# Side-chain replacements in a minibinder against a Gordonia ligase

Target sequence: MAPTVLVAPVSAGVDEVRAMLRDLVEAAAAARSSSPRVRTWAVLGELPDTDDKSENERVIEHDRLGRQAVRLAVDKTMCVGHTRAVRALHQGAVMEGSWGDEVRMVATADEAGAALADDPRWRPGSDDVILVAGADPAVMALAGIWQEGRV

Starting binder sequence: MSLLEKIKKLGKKYKEYFKQNLKDPKAKKNWAQIRKLRRIVRANPNDKEIIKKAREEFLELVKAIQ

A model of the two together, with the target as the first chain:
């Protein structure tokens, strides 16, 4: 059995991805009676620029999104990219109180893919629920790790 | 074991409870308090007054959770 993957639309901004973080944890909670070891995973790159926001406003929004993942007790958060927004996403999770290896930043989608596929500490299990979000097509393609029909 | 390490151990245990009780106001409050204490202690490791207060709050939280 493969993990459940929630893929945000490529156009999804911070507000939509925040709502999908809630969907993620609720899906895992609903599955927990039959899959008690279910974990939640957020694989997040920089989100699309919507609504004429300044770079600083986008940085603040990403920081708050990272904090939300921790507040919702998402088990693993992988922040994919090297921009100010992605660094803020990672820093928000760290500052909100993430525990050690619960949050990680990697500079590229290739690094993310290697970790998600091959690193025992960062490879989702078959019962897990995963949210993938980001404007970068390479980040979106990471969902293919778990979905049938990928080439 | 340091206060920060004690808070982290409580947090790992309580996180599993919170994940099964996401809508319980008491669970939300306790989870938030654990994260708050970790932030305060991590940010102020050498401030004796802040650490003393954080330790007292941690002990009250452990009692409230038990």
């Amino acid at each position: 059995m493969a993990p459940t993957v929630l893929v945000a639309p490529v156009s999804a901004g911070v507000d939509e991805v925040r709502a999908m973080l809630r969907d993620l944890v609720e899906a895992a909670a609903a599955a927990r009676s039959s899959s008690p070891r279910v974990r939640t995973w957020a694989v997040l790159g920089e989100l699309p620029d919507t609504d004429d926001k300044s770079e600083n406003e986008r940085v603040i929004e990403h920081d708050r999104l990272g904090r939300q993942a921790v507040r919702l007790a998402v088990d693993k958060t992988m922040c994919v990219g090297h921009t100010r927004a992605v660094r803020a996403l990672h820093q928000g999770a760290v500052m909100e109180g993430s525990w050690g290896d619960e949050v990680r930043m990697v500079a590229t989608a290739d690094e993310a893919g290697a970790a998600l596929a091959d690193d025992p500490r960062w490879r989702p299990g078959s019962d897990d629920v995963i949210l993938v979000a980001g404007a970068d097509p390479a980040v979106m393609a990471l969902a293919g790790i778990w979905q049938e029909g990928r080439v | 074991m340091s206060l920060l390490e004690k808070i982290k151990k409580l947090g790992k245990k309580y996180k599993e409870y919170f994940k099964q009780n996401l809508k319980d106001p008491k669970a939300k409050k306790n989870w938030a308090q654990i994260r708050k204490l970790r932030r305060i202690v991590r940010a102020n490791p050498n401030d004796k007054e802040i650490i003393k207060k954080a330790r007292e709050e941690f002990l009250e939280l452990v009692k409230a959770i038990q």

The target is UDP-N-acetylmuramoyl-tripeptide--D-alanyl-D-alanine ligase from Gordonia, or possibly one domain of it. Its site has three main parts: a helix bearing R22, V25, E26, A29 and R32, a stretch running from helix into loop between V70 and D75, and another between V94 and E102. The 66-residue binder faces them with its first two helices and the connecting loop.

All structures and binding outcomes here come from computational prediction, not measurement. Each candidate is made from, and compared with, the best design so far, called the template.

## R38F

Binder R38, in the second helix, lies against target G97 and W99 and hydrogen-bonds to the G97 backbone. How does R38F alter the way the binder recognises the target?

Predicted recognition improves, and this candidate becomes the template. F38 gives up the hydrogen bond but still touches both residues. A flat ring probably suits a surface made of glycine backbone and tryptophan.

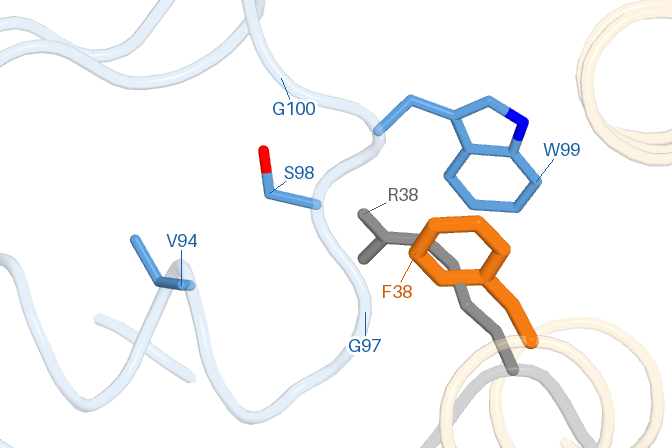
R38F beside target G97, S98 and W99, with the old side chain gray, the new one orange and target residues blue. Throughout, dashed lines are the polar contacts of just the one model drawn; the description keeps to bonds found in a majority of the models.

## R35L/F38Y

Binder R35, in the second helix, forms a salt bridge with target E96 but sits near the target's positive R71. Binder F38 touches target G97 and W99. Does the R35L/F38Y candidate outperform the template at binding?

Yes, it is predicted to, and both replacements are carried forward. L35 meets target V70 and G97, while Y38 keeps the ring's contacts. Trading charge repulsion for nonpolar packing may help, though neither replacement is tested alone.

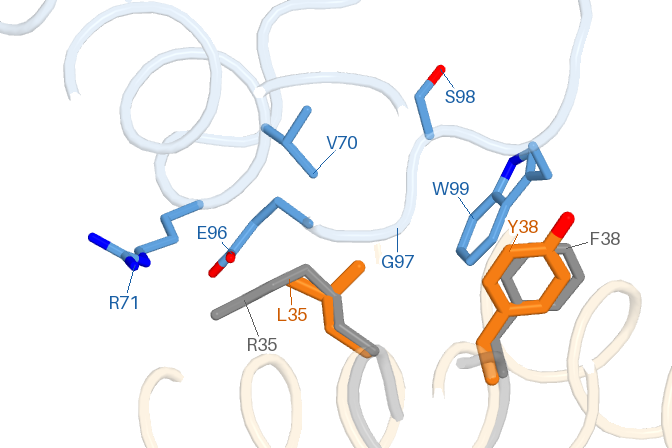
R35L/F38Y with target V70, R71, E96, G97 and W99.

## Y38R/R42K

Binder Y38 rests on target G97 and W99, and binder R42, a turn further along, hydrogen-bonds to the backbone of target V94 and M95. Does Y38R/R42K improve binding?

No, it makes predicted binding worse. R38 bonds to the target's G97 backbone and pairs with its E102, while K42 touches target W99 but makes neither backbone bond. The new salt bridge apparently cannot repay the loss of the ring and those bonds.

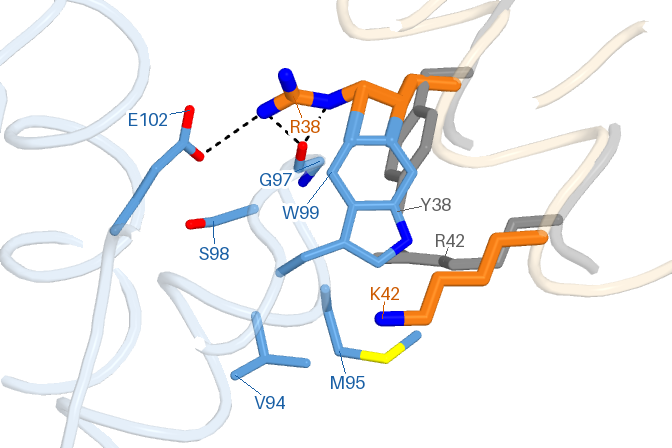
Y38R/R42K with target V94, M95, G97, W99 and E102.

## F18W/K19E/Q20T

In the binder's first helix, F18 touches target L72 and A73, K19 forms a salt bridge with target D75, and both K19 and Q20 lie against target R32. Is it true that F18W/K19E/Q20T would leave binding unaffected?

No, predicted binding drops sharply. The candidate cannot be placed reliably on the target, so its contacts are unknown. A bulkier ring and a reversed charge beside target D75 are both plausible causes.

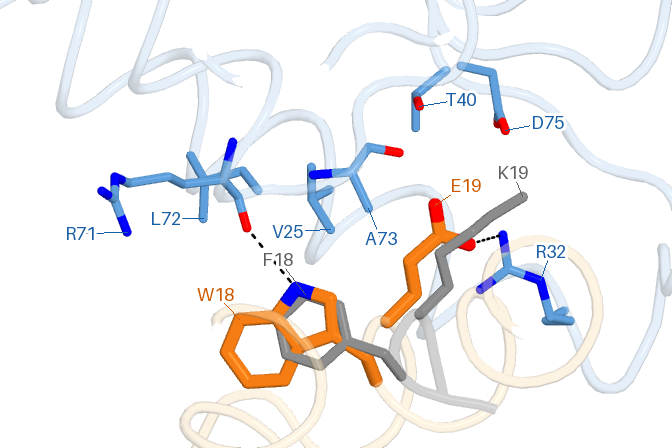
F18W and K19E with target R32, L72, A73 and D75.

## Q20K/Y38R

Binder Q20 touches target R32, and binder Y38 covers target G97 and W99. Does Q20K/Y38R weaken or strengthen binding?

It weakens modelled binding. K20 still touches target R32, and R38 again pairs with target E102, but binder W31 and L35 lose contact with target W99 and G97, respectively. The same losses accompany Y38R/R42K, suggesting that the tyrosine helps seat its neighbours.

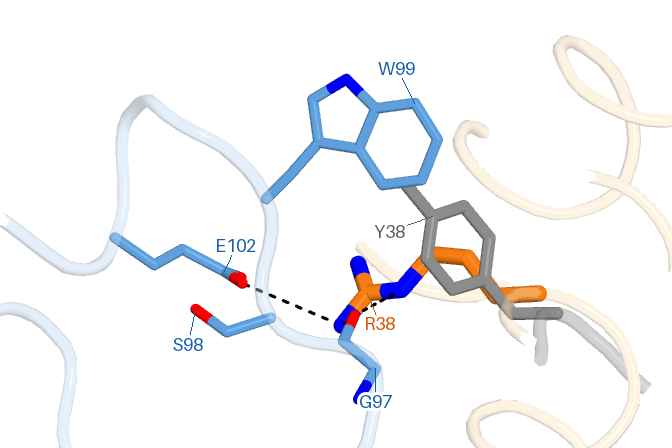
Y38R with target G97, S98, W99 and E102.

## K19N/L22I

Binder K19 pairs with target D75 and contacts target R32 and A73. L22, in the binder's loop, touches target V25 and E26. How does K19N/L22I alter recognition of the target?

Predicted recognition worsens greatly. N19 keeps a backbone hydrogen bond to target R32 but has no salt bridge, and I22 retains only target V25. The missing charge pair is a likely cause, although the two replacements are not separated here.

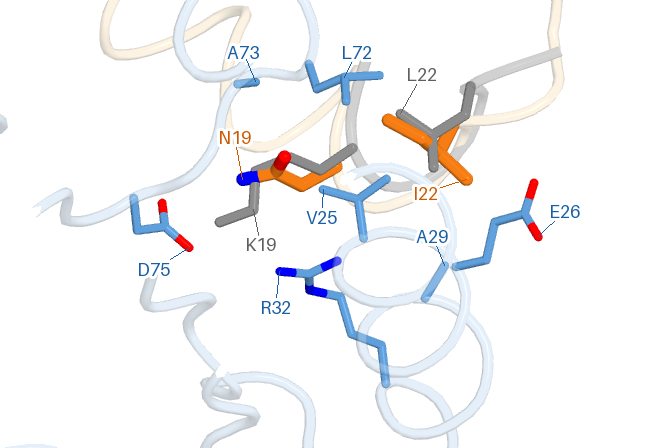
K19N/L22I with target V25, E26, R32 and D75.

## K28E

Binder K28, in the second helix, has no lasting contact with the target. Does the K28E candidate outperform the template?

No, they are predicted to perform alike, and the template stays. E28 finds no regular partner either, which probably explains why the charge reversal is tolerated.

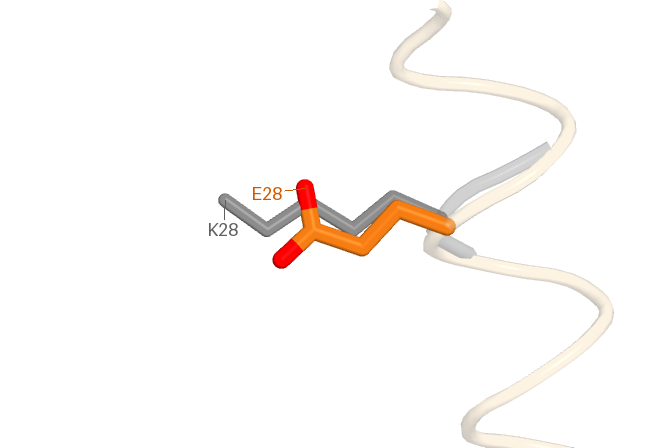
K28E, with no target residue near enough to be drawn.

## K12F/R42Q

Binder K12, in the first helix, leans on target W99, while binder R42 bonds to the backbone of target V94 and M95. Does K12F/R42Q improve binding?

No, computed binding is worse. F12 still meets target W99, but Q42 only grazes target M95, and binder R39 loses its bond to the target's E96 backbone. Glutamine may be too short to stand in for arginine, though F12 could also contribute.

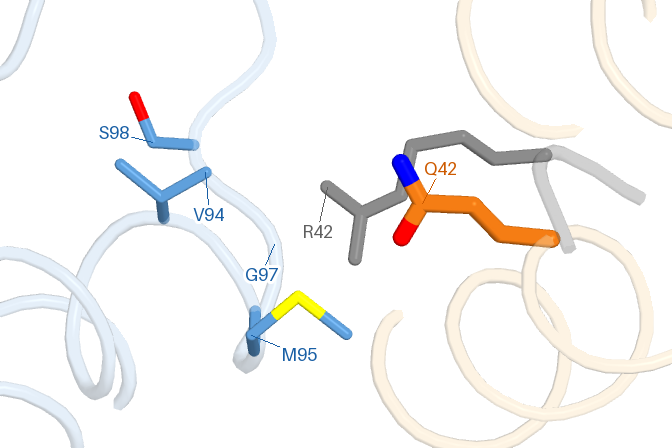
R42Q with target V94, M95, G97 and S98.

## K15L

Binder K15, in the first helix, touches target A73 and forms salt bridges with target D75 and E102. Is it true that K15L would leave binding unaffected?

No, binding is predicted to fall steeply. L15 preserves the contact with target A73 but cannot pair with either acid. Since this replacement comes alone, it points to the lysine's positive charge as the important feature.

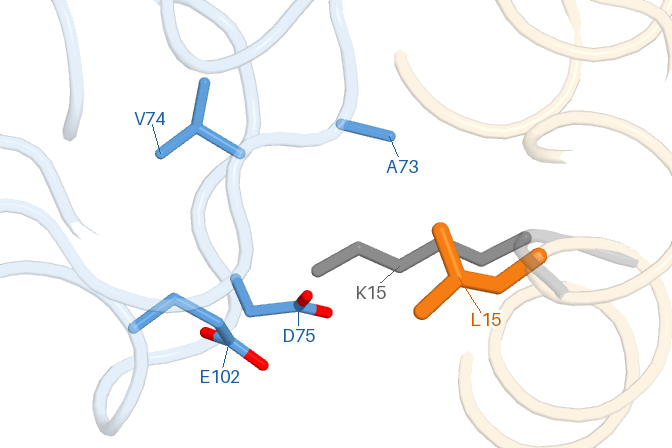
K15L with target A73, V74, D75 and E102.

## F18I/K23L/W31T

Binder F18 lies on target L72 and A73, and K23 in the binder's loop brushes target E26. Binder W31, in the second helix, touches target A73 and W99 and hydrogen-bonds to the backbone of target V70 and R71. Does F18I/K23L/W31T weaken or strengthen binding?

It greatly weakens predicted binding, and no trustworthy arrangement of the complex emerges. Removing two aromatic side chains around target A73 may strip away central packing, but the effect cannot be assigned to one replacement.

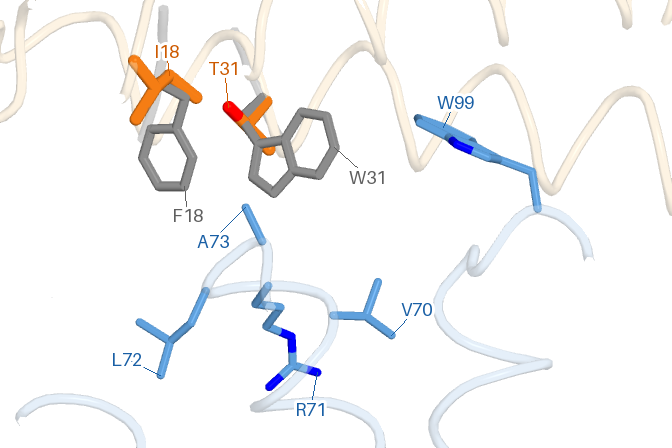
W31T and F18I, laid onto the template's pose, with target V70, R71, L72, A73 and W99.

## K12L/K19E

Binder K12 touches target W99, and binder K19 sits near target R32 while pairing with target D75. How does K12L/K19E alter the way the binder recognises the target?

Modelled recognition becomes much worse. L12 keeps its contact with target W99. E19 gains a salt bridge with target R32 but places a negative charge beside target D75. Of those two neighbours, the acid seems the more important to satisfy, though L12 may share the cost.

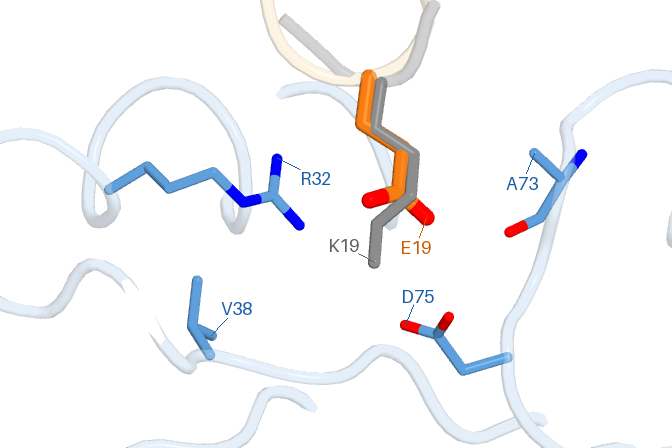
K19E with target R32, V38, A73 and D75.

## K19I

Besides its salt bridge with target D75, binder K19 makes a backbone hydrogen bond with target R32. Does the K19I candidate outperform the template?

No, it underperforms by a wide margin in the prediction. I19 makes nonpolar contacts with target A29 and A73 but loses both polar interactions. Asparagine, glutamate and isoleucine all lack the positive charge, supporting the inference that this position needs to pair with target D75.

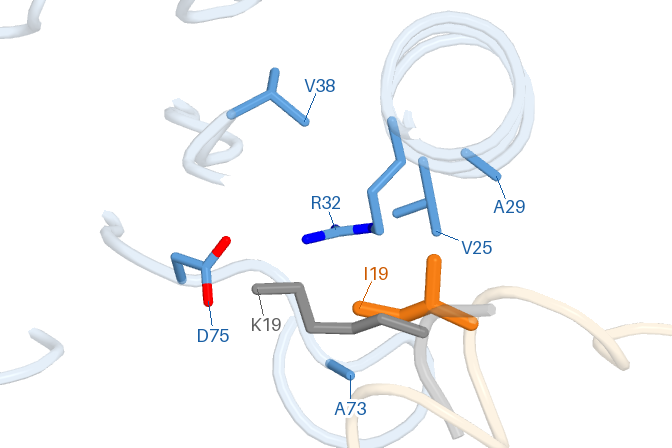
K19I with target A29, R32, A73 and D75.

## L22I/A32I/V41A

Binder L22 touches target V25 and E26, whereas A32 and V41, in the binder's second helix, have no consistent target contact. Does L22I/A32I/V41A improve binding?

Yes, predicted binding improves, and all three replacements enter the template. I22 keeps the same partners, I32 reaches target R71, and A41 stays out of contact. Binder K23 and R42 also settle against target E26 and M95, respectively. The larger side chain at binder position 32 may add useful packing, but the gain belongs to the set.

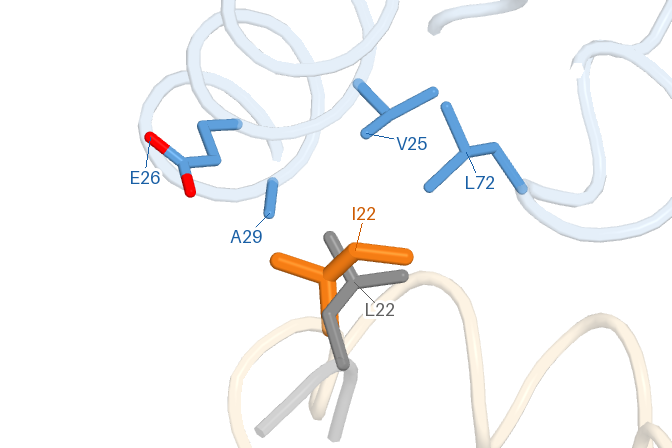
L22I with target V25, E26, A29 and L72.

## Q20E/K23G/Y38R

Binder Q20 now only skims target R32, binder K23 rests on target E26, and binder Y38 lies over target G97 and W99. Is it true that Q20E/K23G/Y38R would leave binding unaffected?

No, computed binding drops a long way. E20 touches target R32, G23 loses contact, and R38 bonds to the target's G97 backbone but leaves its W99. Binder K19 also loses its hydrogen bond to target R32. Both the missing ring and a more flexible loop could contribute.

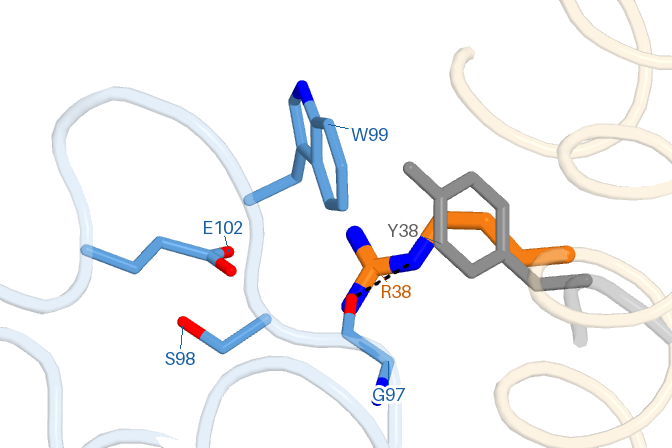
The Y38R replacement in this candidate, with target G97, S98, W99 and E102.

## Y38R

Binder Y38 presents its ring to target G97 and W99. Does Y38R on its own weaken or strengthen binding?

It weakens predicted binding severely. R38 touches target W99 and bonds to the target's G97 backbone, but binder K12 loses target W99 and binder R42 loses target M95. With the replacement isolated, the likely lesson is that an aromatic ring supports the surrounding interface better than a flexible, charged chain.

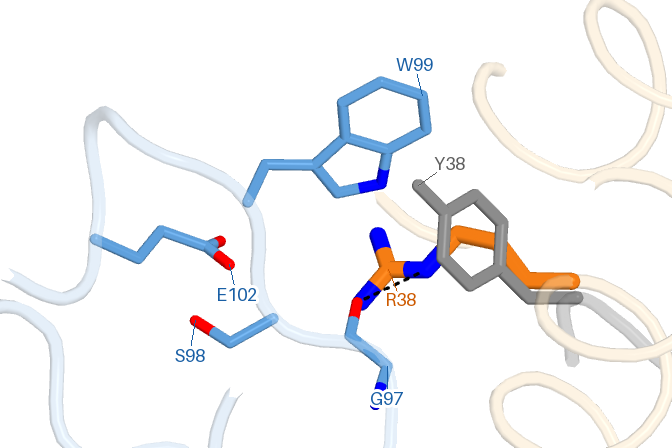
Y38R alone, with target G97, S98, W99 and E102.

## I22E/K23I/L35I

Binder I22 contacts target V25 and E26, binder K23 contacts target E26, and binder L35 nestles among target V70, R71 and G97. How does I22E/K23I/L35I alter recognition?

Predicted recognition worsens greatly. E22 makes only glancing contacts, I23 has no stable partner, and I35 meets target V70 and E96. Binder F18 and W31 lose some contacts too. An acid near target E26 and a branch close to the helix backbone at binder position 35 may each disturb the fit.

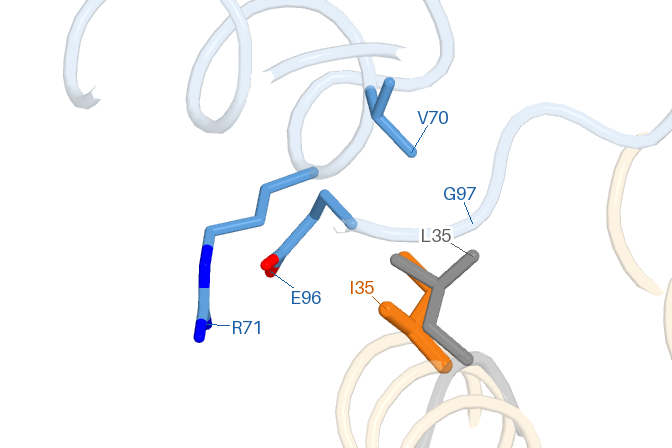
L35I with target V70, R71, E96 and G97.

## Q20R

Binder Q20, late in the first helix, makes only faint contact with target R32. Does the Q20R candidate outperform the template?

No, their predicted binding is about the same, so Q20 stays. R20 lies against target R32 with no evident benefit, suggesting that this contact counts for little.

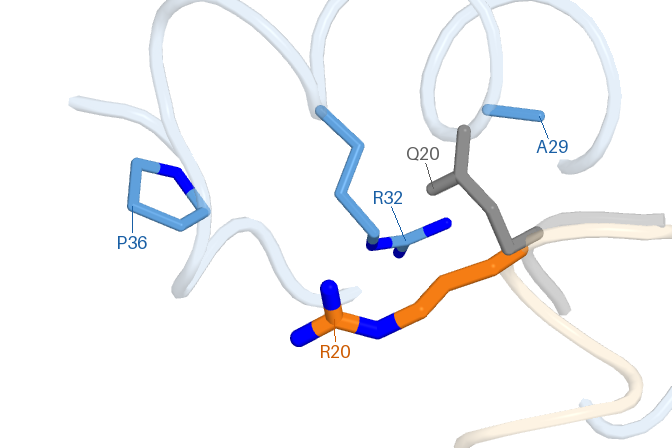
Q20R with target A29, R32 and P36.

## R42P

Binder R42 hydrogen-bonds to the backbone of target V94 and M95 and also rests against the latter. Does R42P improve binding?

No, it makes predicted binding far worse. P42 touches target W99 but cannot donate those hydrogen bonds, and binder K12 and K23 lose their contacts with target W99 and E26. Proline may also distort the helix.

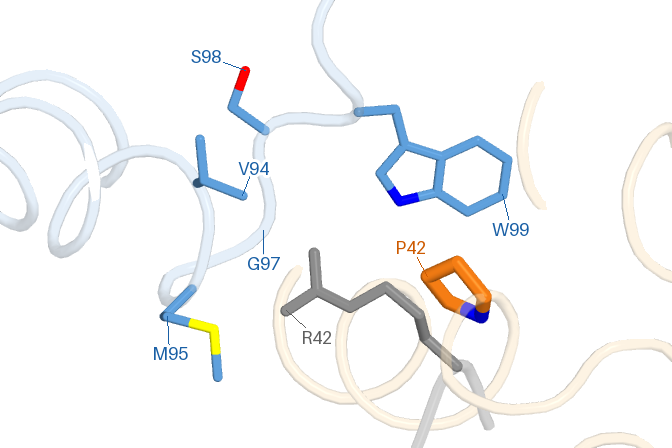
R42P with target V94, M95 and W99.

## L35F

Binder L35 sits against target V70, R71 and G97, one turn from binder W31. Is it true that L35F would leave binding unaffected?

No, binding is expected to drop sharply. F35 contacts target V70, G97 and W99 but leaves target R71. Binder W31 loses both its bond to the target's V70 backbone and its packing against target R71, so the larger ring probably crowds the tryptophan.

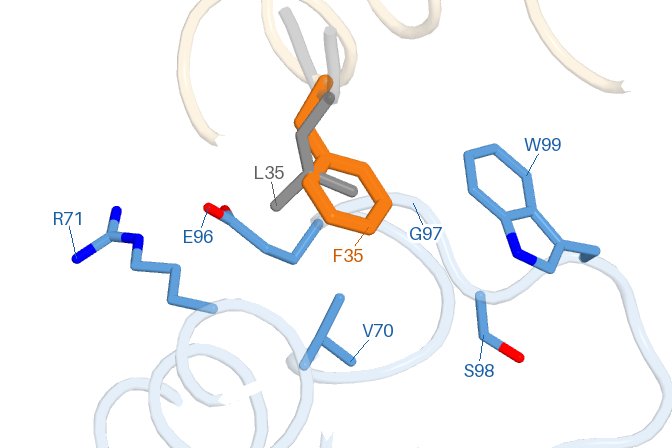
L35F with target V70, R71, G97 and W99.

## The resulting design and what the target wants

The best design carries L22I/A32I/R35L/R38Y/V41A relative to the start. It is predicted to bind far better than the starting binder, and its interface is modelled with confidence.

Final binder sequence: MSLLEKIKKLGKKYKEYFKQNIKDPKAKKNWIQILKLYRIARANPNDKEIIKKAREEFLELVKAIQ

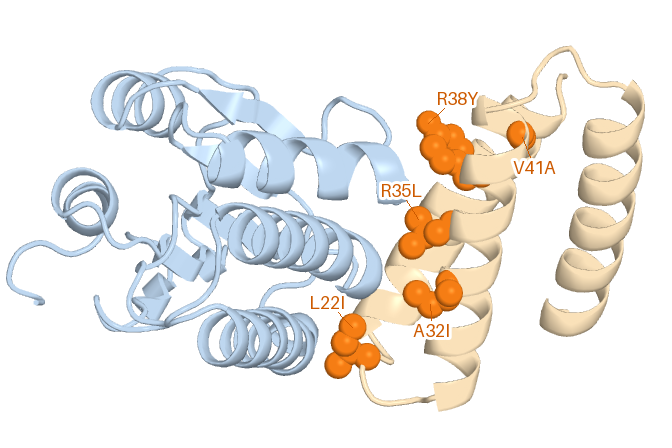
The whole final complex, with the target pale blue, the binder pale orange and side chains that differ from the start as orange spheres.

On the binder's first helix, the predictions favor lysines at 15 and 19, both pairing with target D75 and the former also with target E102. Nonpolar contact does not make up for either charge. They also favor keeping binder F18 and W31 around target V70 to A73, although these are changed only alongside other positions.

On the binder's second helix, the predictions favor leucine at 35, an aromatic ring at 38 against target G97 and W99, and arginine at 42 to reach the backbone of target V94 and M95. Isoleucines at binder positions 22 and 32 and alanine at 41 are supported as a group. Binder positions 20 and 28 tolerate the single replacements tried.

The binder changes to avoid, by these predictions, are loss of positive charge at 15 or 19, phenylalanine at 35, arginine at 38 and proline at 42. A new salt bridge or hydrogen bond is no guarantee of better predicted binding, especially when it unseats neighbouring contacts.